# Mutating an antibody Fv against a Porphyromonas DUF721 protein

The target is a DUF721 domain-containing protein from Porphyromonas.

Target sequence: MEKSEIQKVDQVIRAWLEDEPLMYERLLEVEALEALPQVLGPLYKFLGRSRIHDGVLYLTFNSSVVRSQLSNNKAELLLRLNTAVGAELIRQIVFL

Starting Fv, numbered sequentially along each chain: VH: QVQLVQSGAEVKKPGSSVKVSCKASGYTFRDRMIHWVRQAPGQGLEWMGIISIGLGLTYYNQRFKGRVTITADESTSTAYMELSSLRSEDTAVYYCARQEPFYIGFGYWGQGTLVTVSS VL: DIVMTQTPLSLSVTPGQPASISCRSSQSLLVSVGISLLHWYLQKPGQSPQLLIYKASNRFSGVPDRFSGSGSGTDFTLKISRVEAEDVGVYYCMQSFELPTTFGQGTKLEIK

Structure prediction before any mutation:
């Protein structure tokens, strides 16, 4: 398959996904979780579990200091995550 | 078809403010984020800030130090960028751009709005 | 802030010849799945920027296949296999890895 045909296939898949709202949302959730290392930077090593359900991102951290710091900056973290995926995916972050 | 149409060129005096509009069409306005980027004559592109319309959140480039305010009106599908305390170095073309999902960047740009600040 | 550095800043090319533009970031743009959040834009004279290449190597819709992107992490290259008159303008790399998003200085491509 030529490079130009691969590019066209990628574009068709993205267009198809925009017409499949459940699959589209699930793929964005995967990308949001995959963006956590870039968004959290050095603090990522303290991350425990992460999951998204119904627009809510649930996070645990192995450090109470890190958890407190991130909790005080929820709005910026939320914006950075949605910016990373390019969509209004996450509505709320909950620290467990 | 996605389209971003900006307000017309403006001539402003130092110390005043300008508010540039960016009307979006062809998609559900609150589902995508809008960035603002400017370009001084003969210079490169400079990112100014972003609005998450769905969350009502903004983030600004610190270089503008509180002079920038980005807002949106969902009833008219229009984003706004207001720059206050204008200086001659704020003379630039101002662009709005839509963030694309899946790590694509800025797929759609407005046509640009020239703001000239002169005494 | 991530600093994006382009070289050269100006490029004069004989029509039909190749061109190459380099972009280097001050920190890695690589996400955990091998994707680099580096994009290329072309601003033709008198026009808005237009997306050319996204995620280092993917051509945006309608972009001719003579344009290709490569690189990962901190070092990226945009190549034009055969420059045409319509390719004249300023090329910018941009990172979307973090806020503030930042652009390279631009590379002005001219036909000689």
């Amino acid at each position: 398959m030529e490079k130009s045909e691969i590019q066209k296939v990628d574009q068709v898949i993205r267009a198809w996904l925009e017409d499949e709202p459940l699959m589209y949302e699930r793929l964005l959730e995967v990308e949001a979780l995959e963006a956590l290392p870039q968004v959290l930077g050095p603090l990522y090593k303290f991350l425990g579990r992460s999951r998204i359900h119904d627009g809510v991102l649930y996070l645990t951290f192995n450090s109470s200091v890190v958890r407190s710091q991130l909790s005080n900056n929820k709005a910026e973290l939320l914006l950075r995550l949605n910016t990373a995926v390019g969509a209004e995916l996450i509505r709320q972050i909950v620290f467990l | 078809q996605v389209q971003l149409v900006q307000s017309g060129a403006e001539v402003k005096k130092p110390g005043s403010s300008v508010k540039v509009s960016c009307k979006a069409s062809g998609y559900t306005f609150r589902d995508r984020m809008i960035h603002w980027v400017r370009q001084a004559p003969g210079q490169g592109l400079e990112w100014m800030g972003i609005i998450s319309i769905g969350l009502g959140l903004t983030y600004y480039n610190q270089r503008f130090k509180g002079r920038v305010t980005i807002t949106a009106d969902e009833s008219t599908s229009t984003a706004y960028m207001e720059l206050s305390s204008l200086r001659s170095e704020d003379t630039a073309v101002y662009y709005c751009a839509r963030q694309e999902p899946f790590y694509i960047g800025f797929g759609y740009w407005g046509q640009g709005t020239l703001v000239t600040v002169s005494s | 802030d991530i600093v994006m550095t382009q070289t050269p800043l100006s490029l004069s090319v004989t029509p039909g010849q190749p061109a190459s533009i380099s972009c280097r970031s001050s920190q890695s743009l690589l996400v955990s799945v091998g994707i680099s959040l580096l994009h290329w834009y072309l601003q033709k004279p008198g026009q808005s920027p237009q997306l050319l290449i996204y995620k280092a190597s993917n051509r945006f819709s309608g972009v001719p296949d003579r344009f290709s992107g490569s690189g990962s992490g901190t070092d990226f290259t945009l190549k034009i296999s055969r420059v045409e008159a319509e390719d004249v303008g300023v090329y910018y790399c941009m990172q979307s890895f973090e806020l503030p998003t930042t652009f390279g200085q631009g590379t002005k491509l001219e036909i000689k």

Every structure and binding outcome here is computed, and none is measured.

## 1. Heavy-chain F102N and light-chain F97T

What is the verdict on heavy-chain F102N with light-chain F97T?

Prediction: Highly detrimental. The starting design remains the incumbent, the best so far.

Heavy-chain F102, in CDR-H3, nestles against target Y24, L27, L28 and E31, a largely hydrophobic patch that a small, polar asparagine probably covers poorly. Light-chain F97, in CDR-L3, rests on target Q38. The mutant loses both rings and cannot be placed confidently on the target, so their separate costs are unknown.

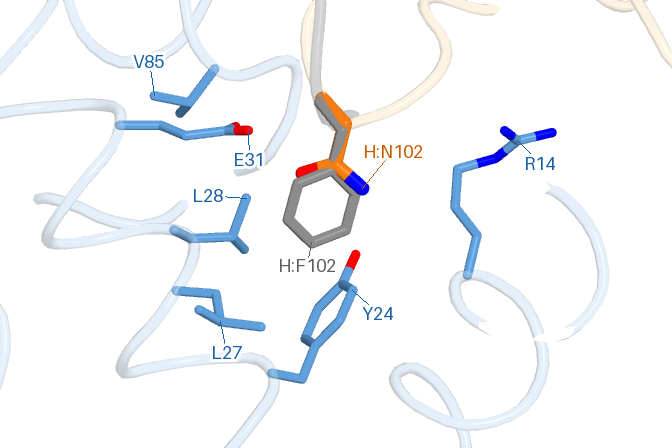
Heavy-chain F102N is overlaid on the incumbent's pose near target Y24, L27 and L28, with the old side chain gray, the new orange and target residues blue. Only one of the repeated predictions is pictured each time, with dashes for its possible hydrogen bonds; the text follows the consensus of the predictions, so the two can differ.

## 2. Heavy-chain Y103T and light-chain V31T

Would heavy-chain Y103T with light-chain V31T bind any differently from the incumbent?

Prediction: Yes, more strongly. Both mutations are carried forward.

Heavy-chain Y103 lies against target E31 and A84 and hydrogen-bonds to the E31 backbone, whereas threonine makes no lasting contact. Light-chain position 31 only grazes target Q38 before and after, though neighboring light-chain S32 now meets target P37. The loops may settle better, but the contacts do not fully explain the gain.

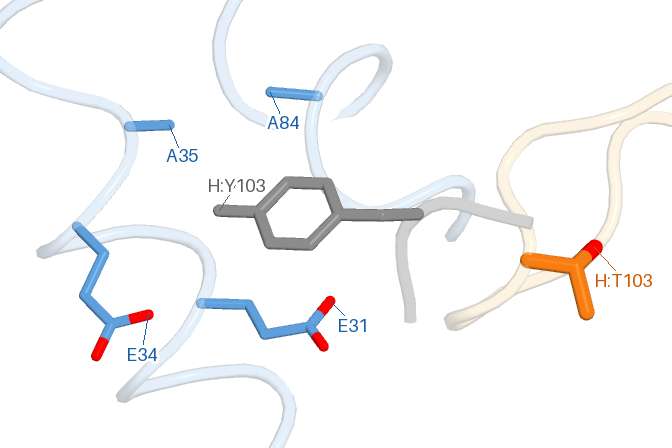
Heavy-chain Y103T is shown with target E31, E34 and A84.

## 3. Heavy-chain S52I and light-chain Y54R

Compared with the incumbent, does heavy-chain S52I with light-chain Y54R improve binding?

Prediction: No, binding declines sharply.

Heavy-chain S52, in CDR-H2, hydrogen-bonds to target E88. Isoleucine adds bulk and has no hydroxyl to offer a carboxylate. Light-chain Y54, in the framework, merely brushes target D10, which makes the serine the likelier loss, although no reliable pose emerges to confirm it.

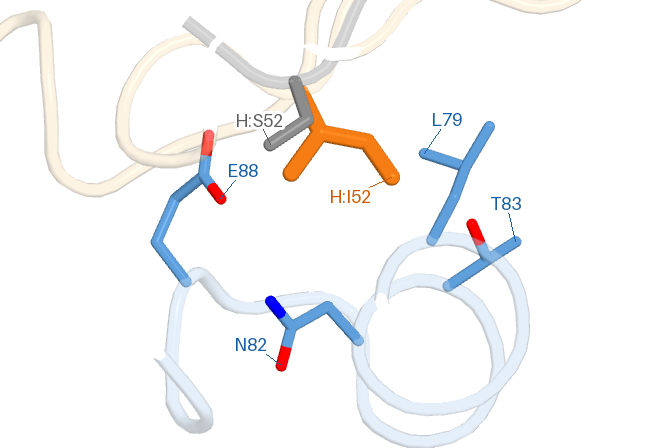
Heavy-chain S52I is overlaid on the incumbent's pose near target N82 and E88.

## 4. Heavy-chain P101Y and F102N

Can you tell whether heavy-chain P101Y with F102N improves or worsens binding?

Prediction: It worsens it greatly.

In the incumbent, heavy-chain P101 sits against target Y24, while heavy-chain F102 reaches target L17, Y24, L27, L28 and E31. The mutant's placement is uncertain. Removing proline's backbone constraint along with phenylalanine's ring plausibly costs CDR-H3 both its shape and its hydrophobic anchor.

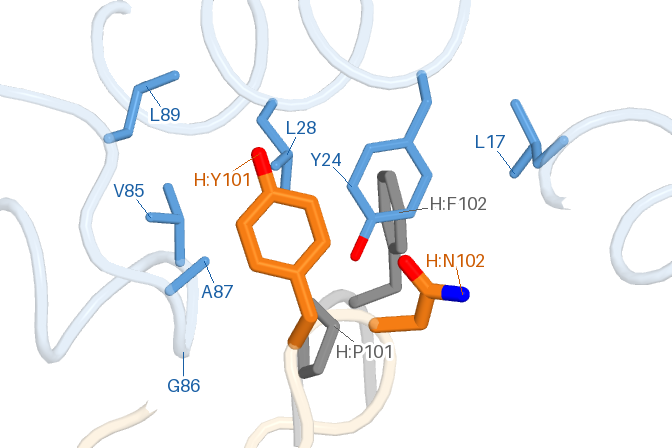
Heavy-chain P101Y and F102N are overlaid on the incumbent's pose near target L17, Y24 and L28.

## 5. Heavy-chain L55W and light-chain K55S

Does heavy-chain L55W with light-chain K55S make the association less stable?

Prediction: Yes, far less stable.

Heavy-chain L55 fits against target L78 and R91, and light-chain K55 forms a salt bridge with target E31. Tryptophan may be too broad for the first site, and serine cannot supply the charge at the second. Without a dependable model of the complex, either could be responsible.

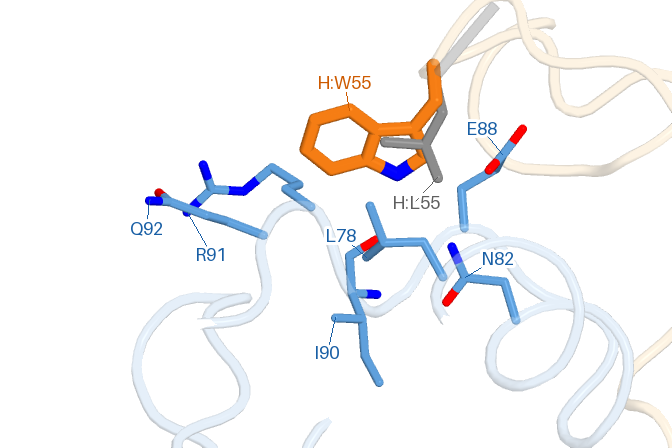
Heavy-chain L55W is overlaid on the incumbent's pose near target L78 and R91.

## 6. Heavy-chain M33Y and E100L

What is the verdict on heavy-chain M33Y with E100L?

Prediction: Strongly detrimental.

Heavy-chain M33, in CDR-H1, lies across target N82, T83, G86 and A87, while heavy-chain E100 only skims target V85 and G86. The mutant finds no convincing pose. A flexible methionine can presumably follow this helix end and loop more closely than a rigid ring can, though the lost charge may also matter.

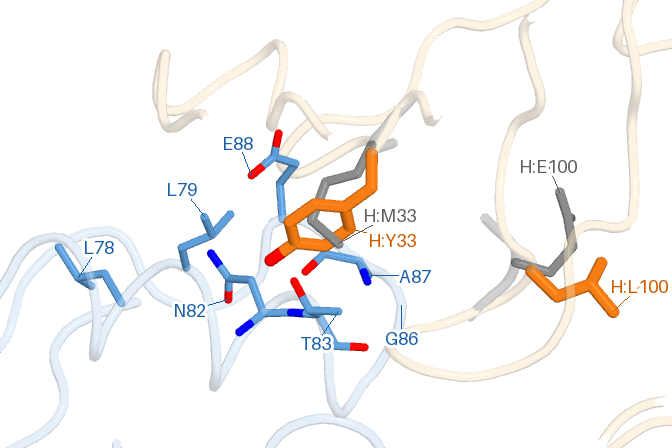
Heavy-chain M33Y and E100L are overlaid on the incumbent's pose near target N82, T83 and G86.

## 7. Heavy-chain I53P

Would heavy-chain I53P leave the Fv binding any differently from the incumbent?

Prediction: Yes, more strongly. This mutant becomes the incumbent.

Heavy-chain I53 hydrogen-bonds through its backbone to target E88. Proline has no amide hydrogen and hardly reaches that glutamate. In exchange, target E88 gains a salt bridge with heavy-chain R30, plus packing and a backbone hydrogen bond from heavy-chain L55. Meanwhile, heavy-chain M33 keeps only its contact with target N82.

Proline may hold CDR-H2 in a shape that lets nearby residues surround the glutamate better. A mutation can therefore help even while surrendering its own contact.

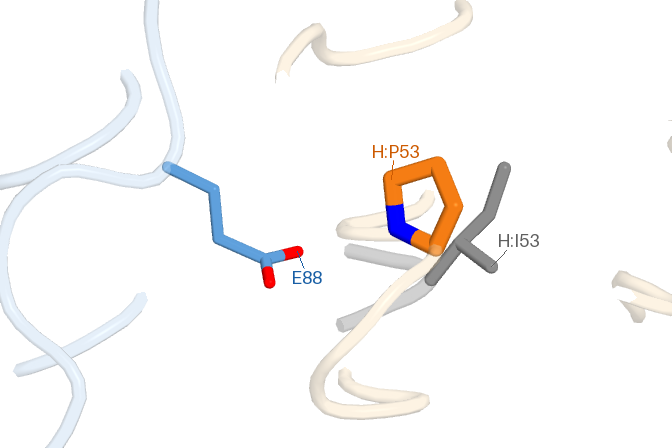
Heavy-chain I53P is shown with target E88.

## 8. Heavy-chain M33L and P101V

Compared with the incumbent, does heavy-chain M33L with P101V improve binding?

Prediction: No, binding declines steeply.

Heavy-chain M33 touches target N82, and heavy-chain P101 touches target Y24. Both replacements are hydrophobic, yet no trustworthy pose results. Shape may be the issue: leucine branches where methionine is slender, and valine lacks the ring that restrains the backbone.

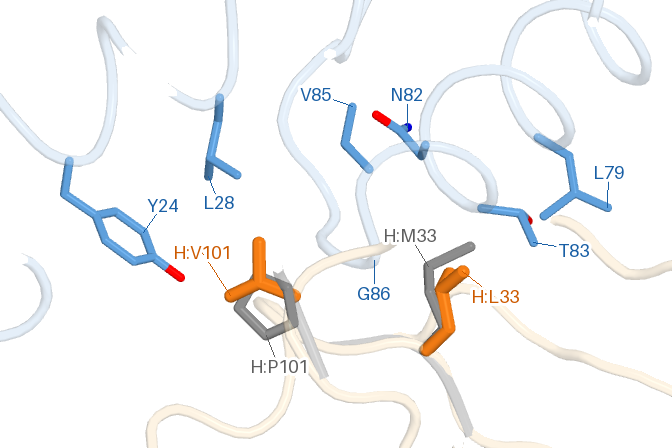
Heavy-chain M33L and P101V are overlaid on the incumbent's pose near target Y24 and N82.

## 9. Heavy-chain Q99I and light-chain S61T

Can you tell whether heavy-chain Q99I with light-chain S61T improves or worsens binding?

Prediction: It worsens it severely.

Heavy-chain Q99 hydrogen-bonds to the backbone of target T83 and leans on target G86. Isoleucine's side chain cannot make that bond. Light-chain S61 scarcely meets target Q11, so suspicion falls mainly on the lost glutamine, though the mutant's own contacts are unresolved.

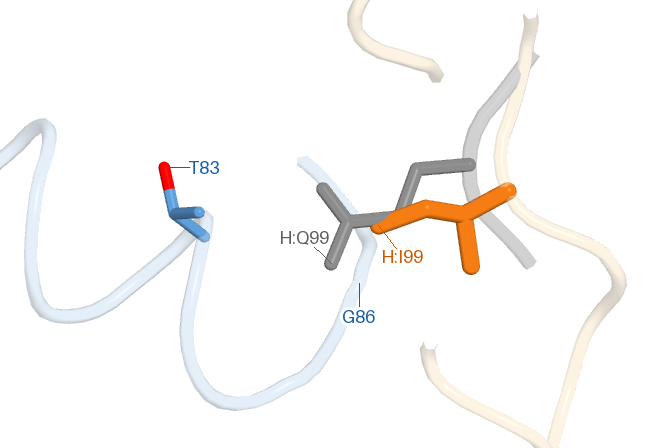
Heavy-chain Q99I is overlaid on the incumbent's pose near target T83 and G86.

## 10. Heavy-chain S52I and G54S

Does heavy-chain S52I with G54S make the association less stable?

Prediction: Yes, much less stable.

Both original residues hydrogen-bond to target E88, the glycine through its backbone. Isoleucine removes a hydroxyl, and replacing glycine may strain or crowd the turn. The mutant has no well-defined pose, consistent with a disrupted glutamate site.

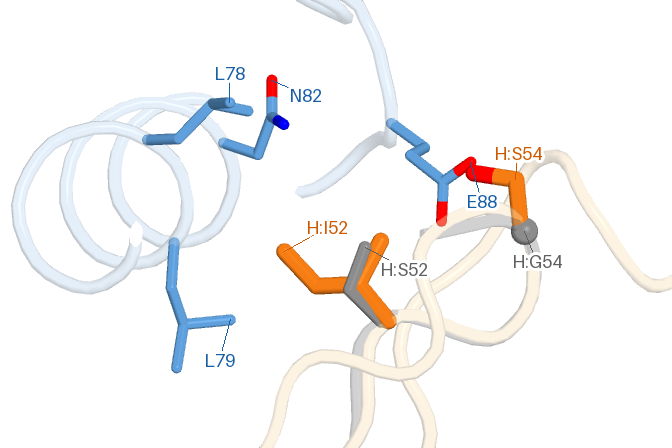
Heavy-chain S52I and G54S are overlaid on the incumbent's pose near target N82 and E88.

## 11. Heavy-chain M33L and P101A

What is the verdict on heavy-chain M33L with P101A?

Prediction: Detrimental, by a wide margin.

The contacts with target N82 and Y24 are again at stake, and the complex cannot be modelled reliably. Small alanine fares badly too, so excess bulk at heavy-chain position 101 is an unlikely common cause. Either losing proline or the shared M33L could account for both this mutant and mutant 8.

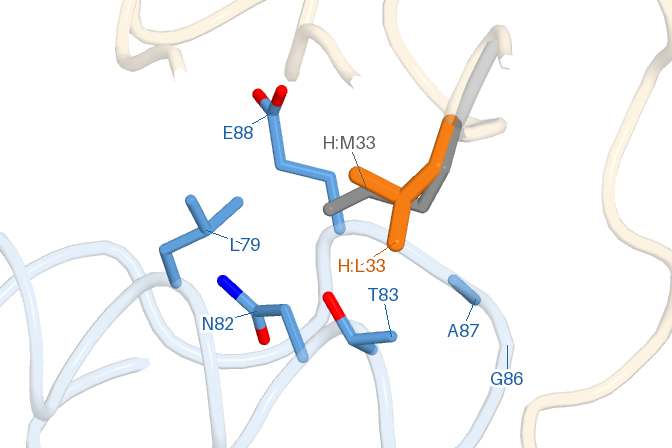
Heavy-chain M33L is overlaid on the incumbent's pose near target N82 and T83.

## 12. Heavy-chain G54R and L57M

Would heavy-chain G54R with L57M bind any differently from the incumbent?

Prediction: Yes, far more weakly.

Arginine near target E88 sounds attractive, but heavy-chain G54 engages that residue through its backbone, and the turn may tolerate no side chain there. Heavy-chain L57 covers target A75, L78 and L79, where methionine might fit less snugly. The mutant's uncertain placement leaves both explanations open.

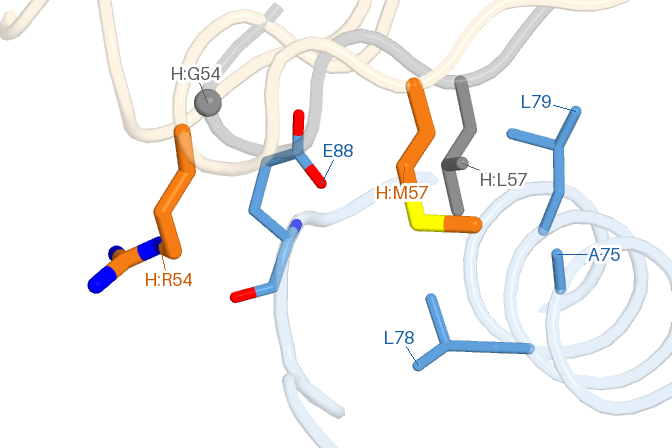
Heavy-chain G54R and L57M are shown with target A75, L78, L79 and E88.

## 13. Light-chain N58H

Compared with the incumbent, does light-chain N58H improve binding?

Prediction: No, binding is on a par. The incumbent stays.

Light-chain N58, in CDR-L2, only grazes target Q7, and histidine makes no persistent contact. This peripheral position seems to contribute little with either residue.

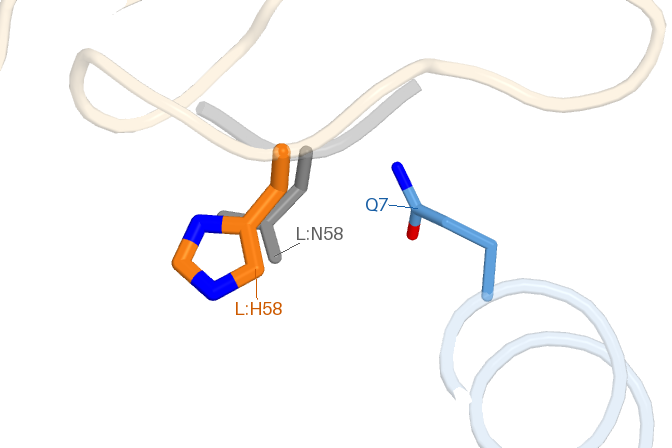
Light-chain N58H is shown with target Q7.

## 14. Heavy-chain D31N and light-chain F97W

Can you tell whether heavy-chain D31N with light-chain F97W improves or worsens binding?

Prediction: It improves it. Both mutations are carried forward.

Heavy-chain N31 keeps the backbone-to-backbone hydrogen bond with target E88. Light-chain W97 keeps its packing and backbone hydrogen bond to target Q38, and the backbone of light-chain R59 gains a bond to target Q7. Removing a negative charge near the glutamate may ease repulsion, and the larger ring may cover more surface, but neither mutation is tested alone.

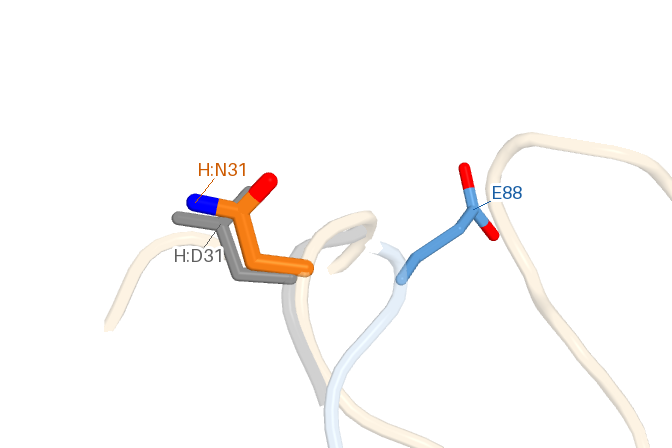
Heavy-chain D31N is shown with target E88.

## 15. Heavy-chain M33T and L55H

Does heavy-chain M33T with L55H make the association less stable?

Prediction: Yes, far less stable.

Threonine loses methionine's contact with target N82 and only brushes target E88. Histidine still rests on target L78 and hydrogen-bonds to target E88 and the backbone of target R91. However, leucine's packing against those last two disappears, as does its backbone bond to the glutamate. Target E88 also loses its salt bridge with heavy-chain R30 and its bond to heavy-chain G54. The new bonds apparently cannot repay the network they displace.

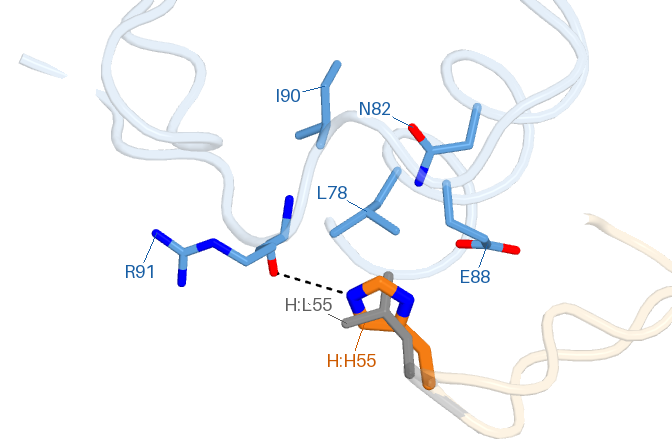
Heavy-chain L55H is shown with target L78, E88 and R91.

## 16. Heavy-chain P101E and light-chain L99I

What is the verdict on heavy-chain P101E with light-chain L99I?

Prediction: Heavily detrimental.

Glutamate replaces the rigid, nonpolar proline beside target Y24 with a flexible, charged residue. Light-chain L99, in CDR-L3, lies against target R80 and bonds to it through the backbone, an arrangement that isoleucine's earlier branching could disturb. No credible pose is available to distinguish these effects.

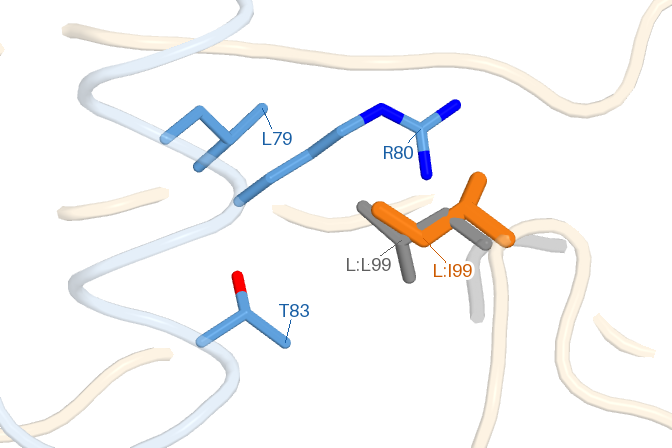
Light-chain L99I is overlaid on the incumbent's pose near target L79, R80 and T83.

## 17. Heavy-chain S52H and light-chain S96V

Would heavy-chain S52H with light-chain S96V bind any differently from the incumbent?

Prediction: Yes, much more weakly.

Heavy-chain S52 bonds to target E88, whereas light-chain S96 hardly contacts target Q38. Histidine can donate a hydrogen bond, yet like the isoleucine mutants, this one has no settled pose. Serine's small size may matter as much as its polarity, although the light-chain valine could contribute.

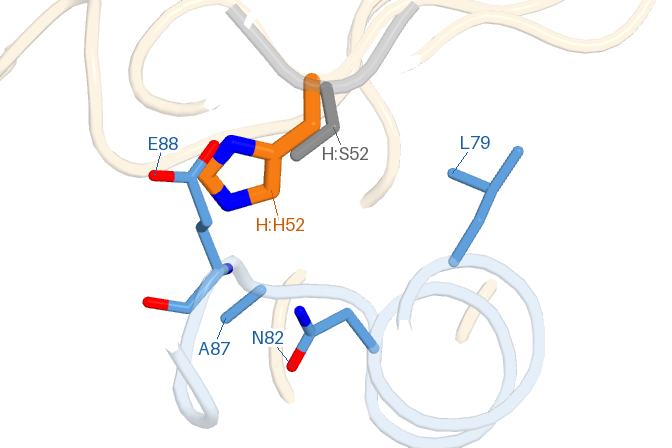
Heavy-chain S52H is overlaid on the incumbent's pose near target N82 and E88.

## What this target wants from a binder

The best design carries heavy-chain D31N, I53P and Y103T with light-chain V31T and F97W, and is predicted to bind far better than the start.

Final sequence: VH: QVQLVQSGAEVKKPGSSVKVSCKASGYTFRNRMIHWVRQAPGQGLEWMGIISPGLGLTYYNQRFKGRVTITADESTSTAYMELSSLRSEDTAVYYCARQEPFTIGFGYWGQGTLVTVSS VL: DIVMTQTPLSLSVTPGQPASISCRSSQSLLTSVGISLLHWYLQKPGQSPQLLIYKASNRFSGVPDRFSGSGSGTDFTLKISRVEAEDVGVYYCMQSWELPTTFGQGTKLEIK

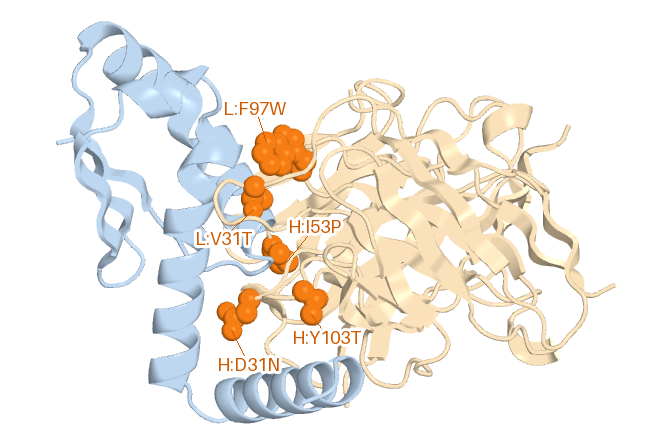
The final complex shows the target in pale blue and the binder in pale orange, with side chains that differ from the start as orange spheres.

The predictions favor surrounding target E88 with a positive charge at heavy-chain R30, a small hydroxyl at heavy-chain S52, and backbone bonds from heavy-chain N31, G54 and L55. Proline at heavy-chain position 53 appears to support this arrangement, and is the only gain traced to a single mutation.

They also favor well-fitted nonpolar side chains: heavy-chain P101 and aromatic F102 at the patch around target Y24, heavy-chain L55 and L57 around target L78, and unbranched heavy-chain M33 against target N82. Heavy-chain Q99 supplies an amide for the backbone of target T83. Light-chain W97, L99 and R59 extend the interface to target Q38, R80 and Q7, respectively.

The predictions disfavor enlarging heavy-chain S52 or G54, putting a ring at heavy-chain position 55, making heavy-chain F102 small and polar, or replacing heavy-chain M33, Q99 or P101. Because these warnings come from paired mutations, they are firmest where a position fares badly with several different partners.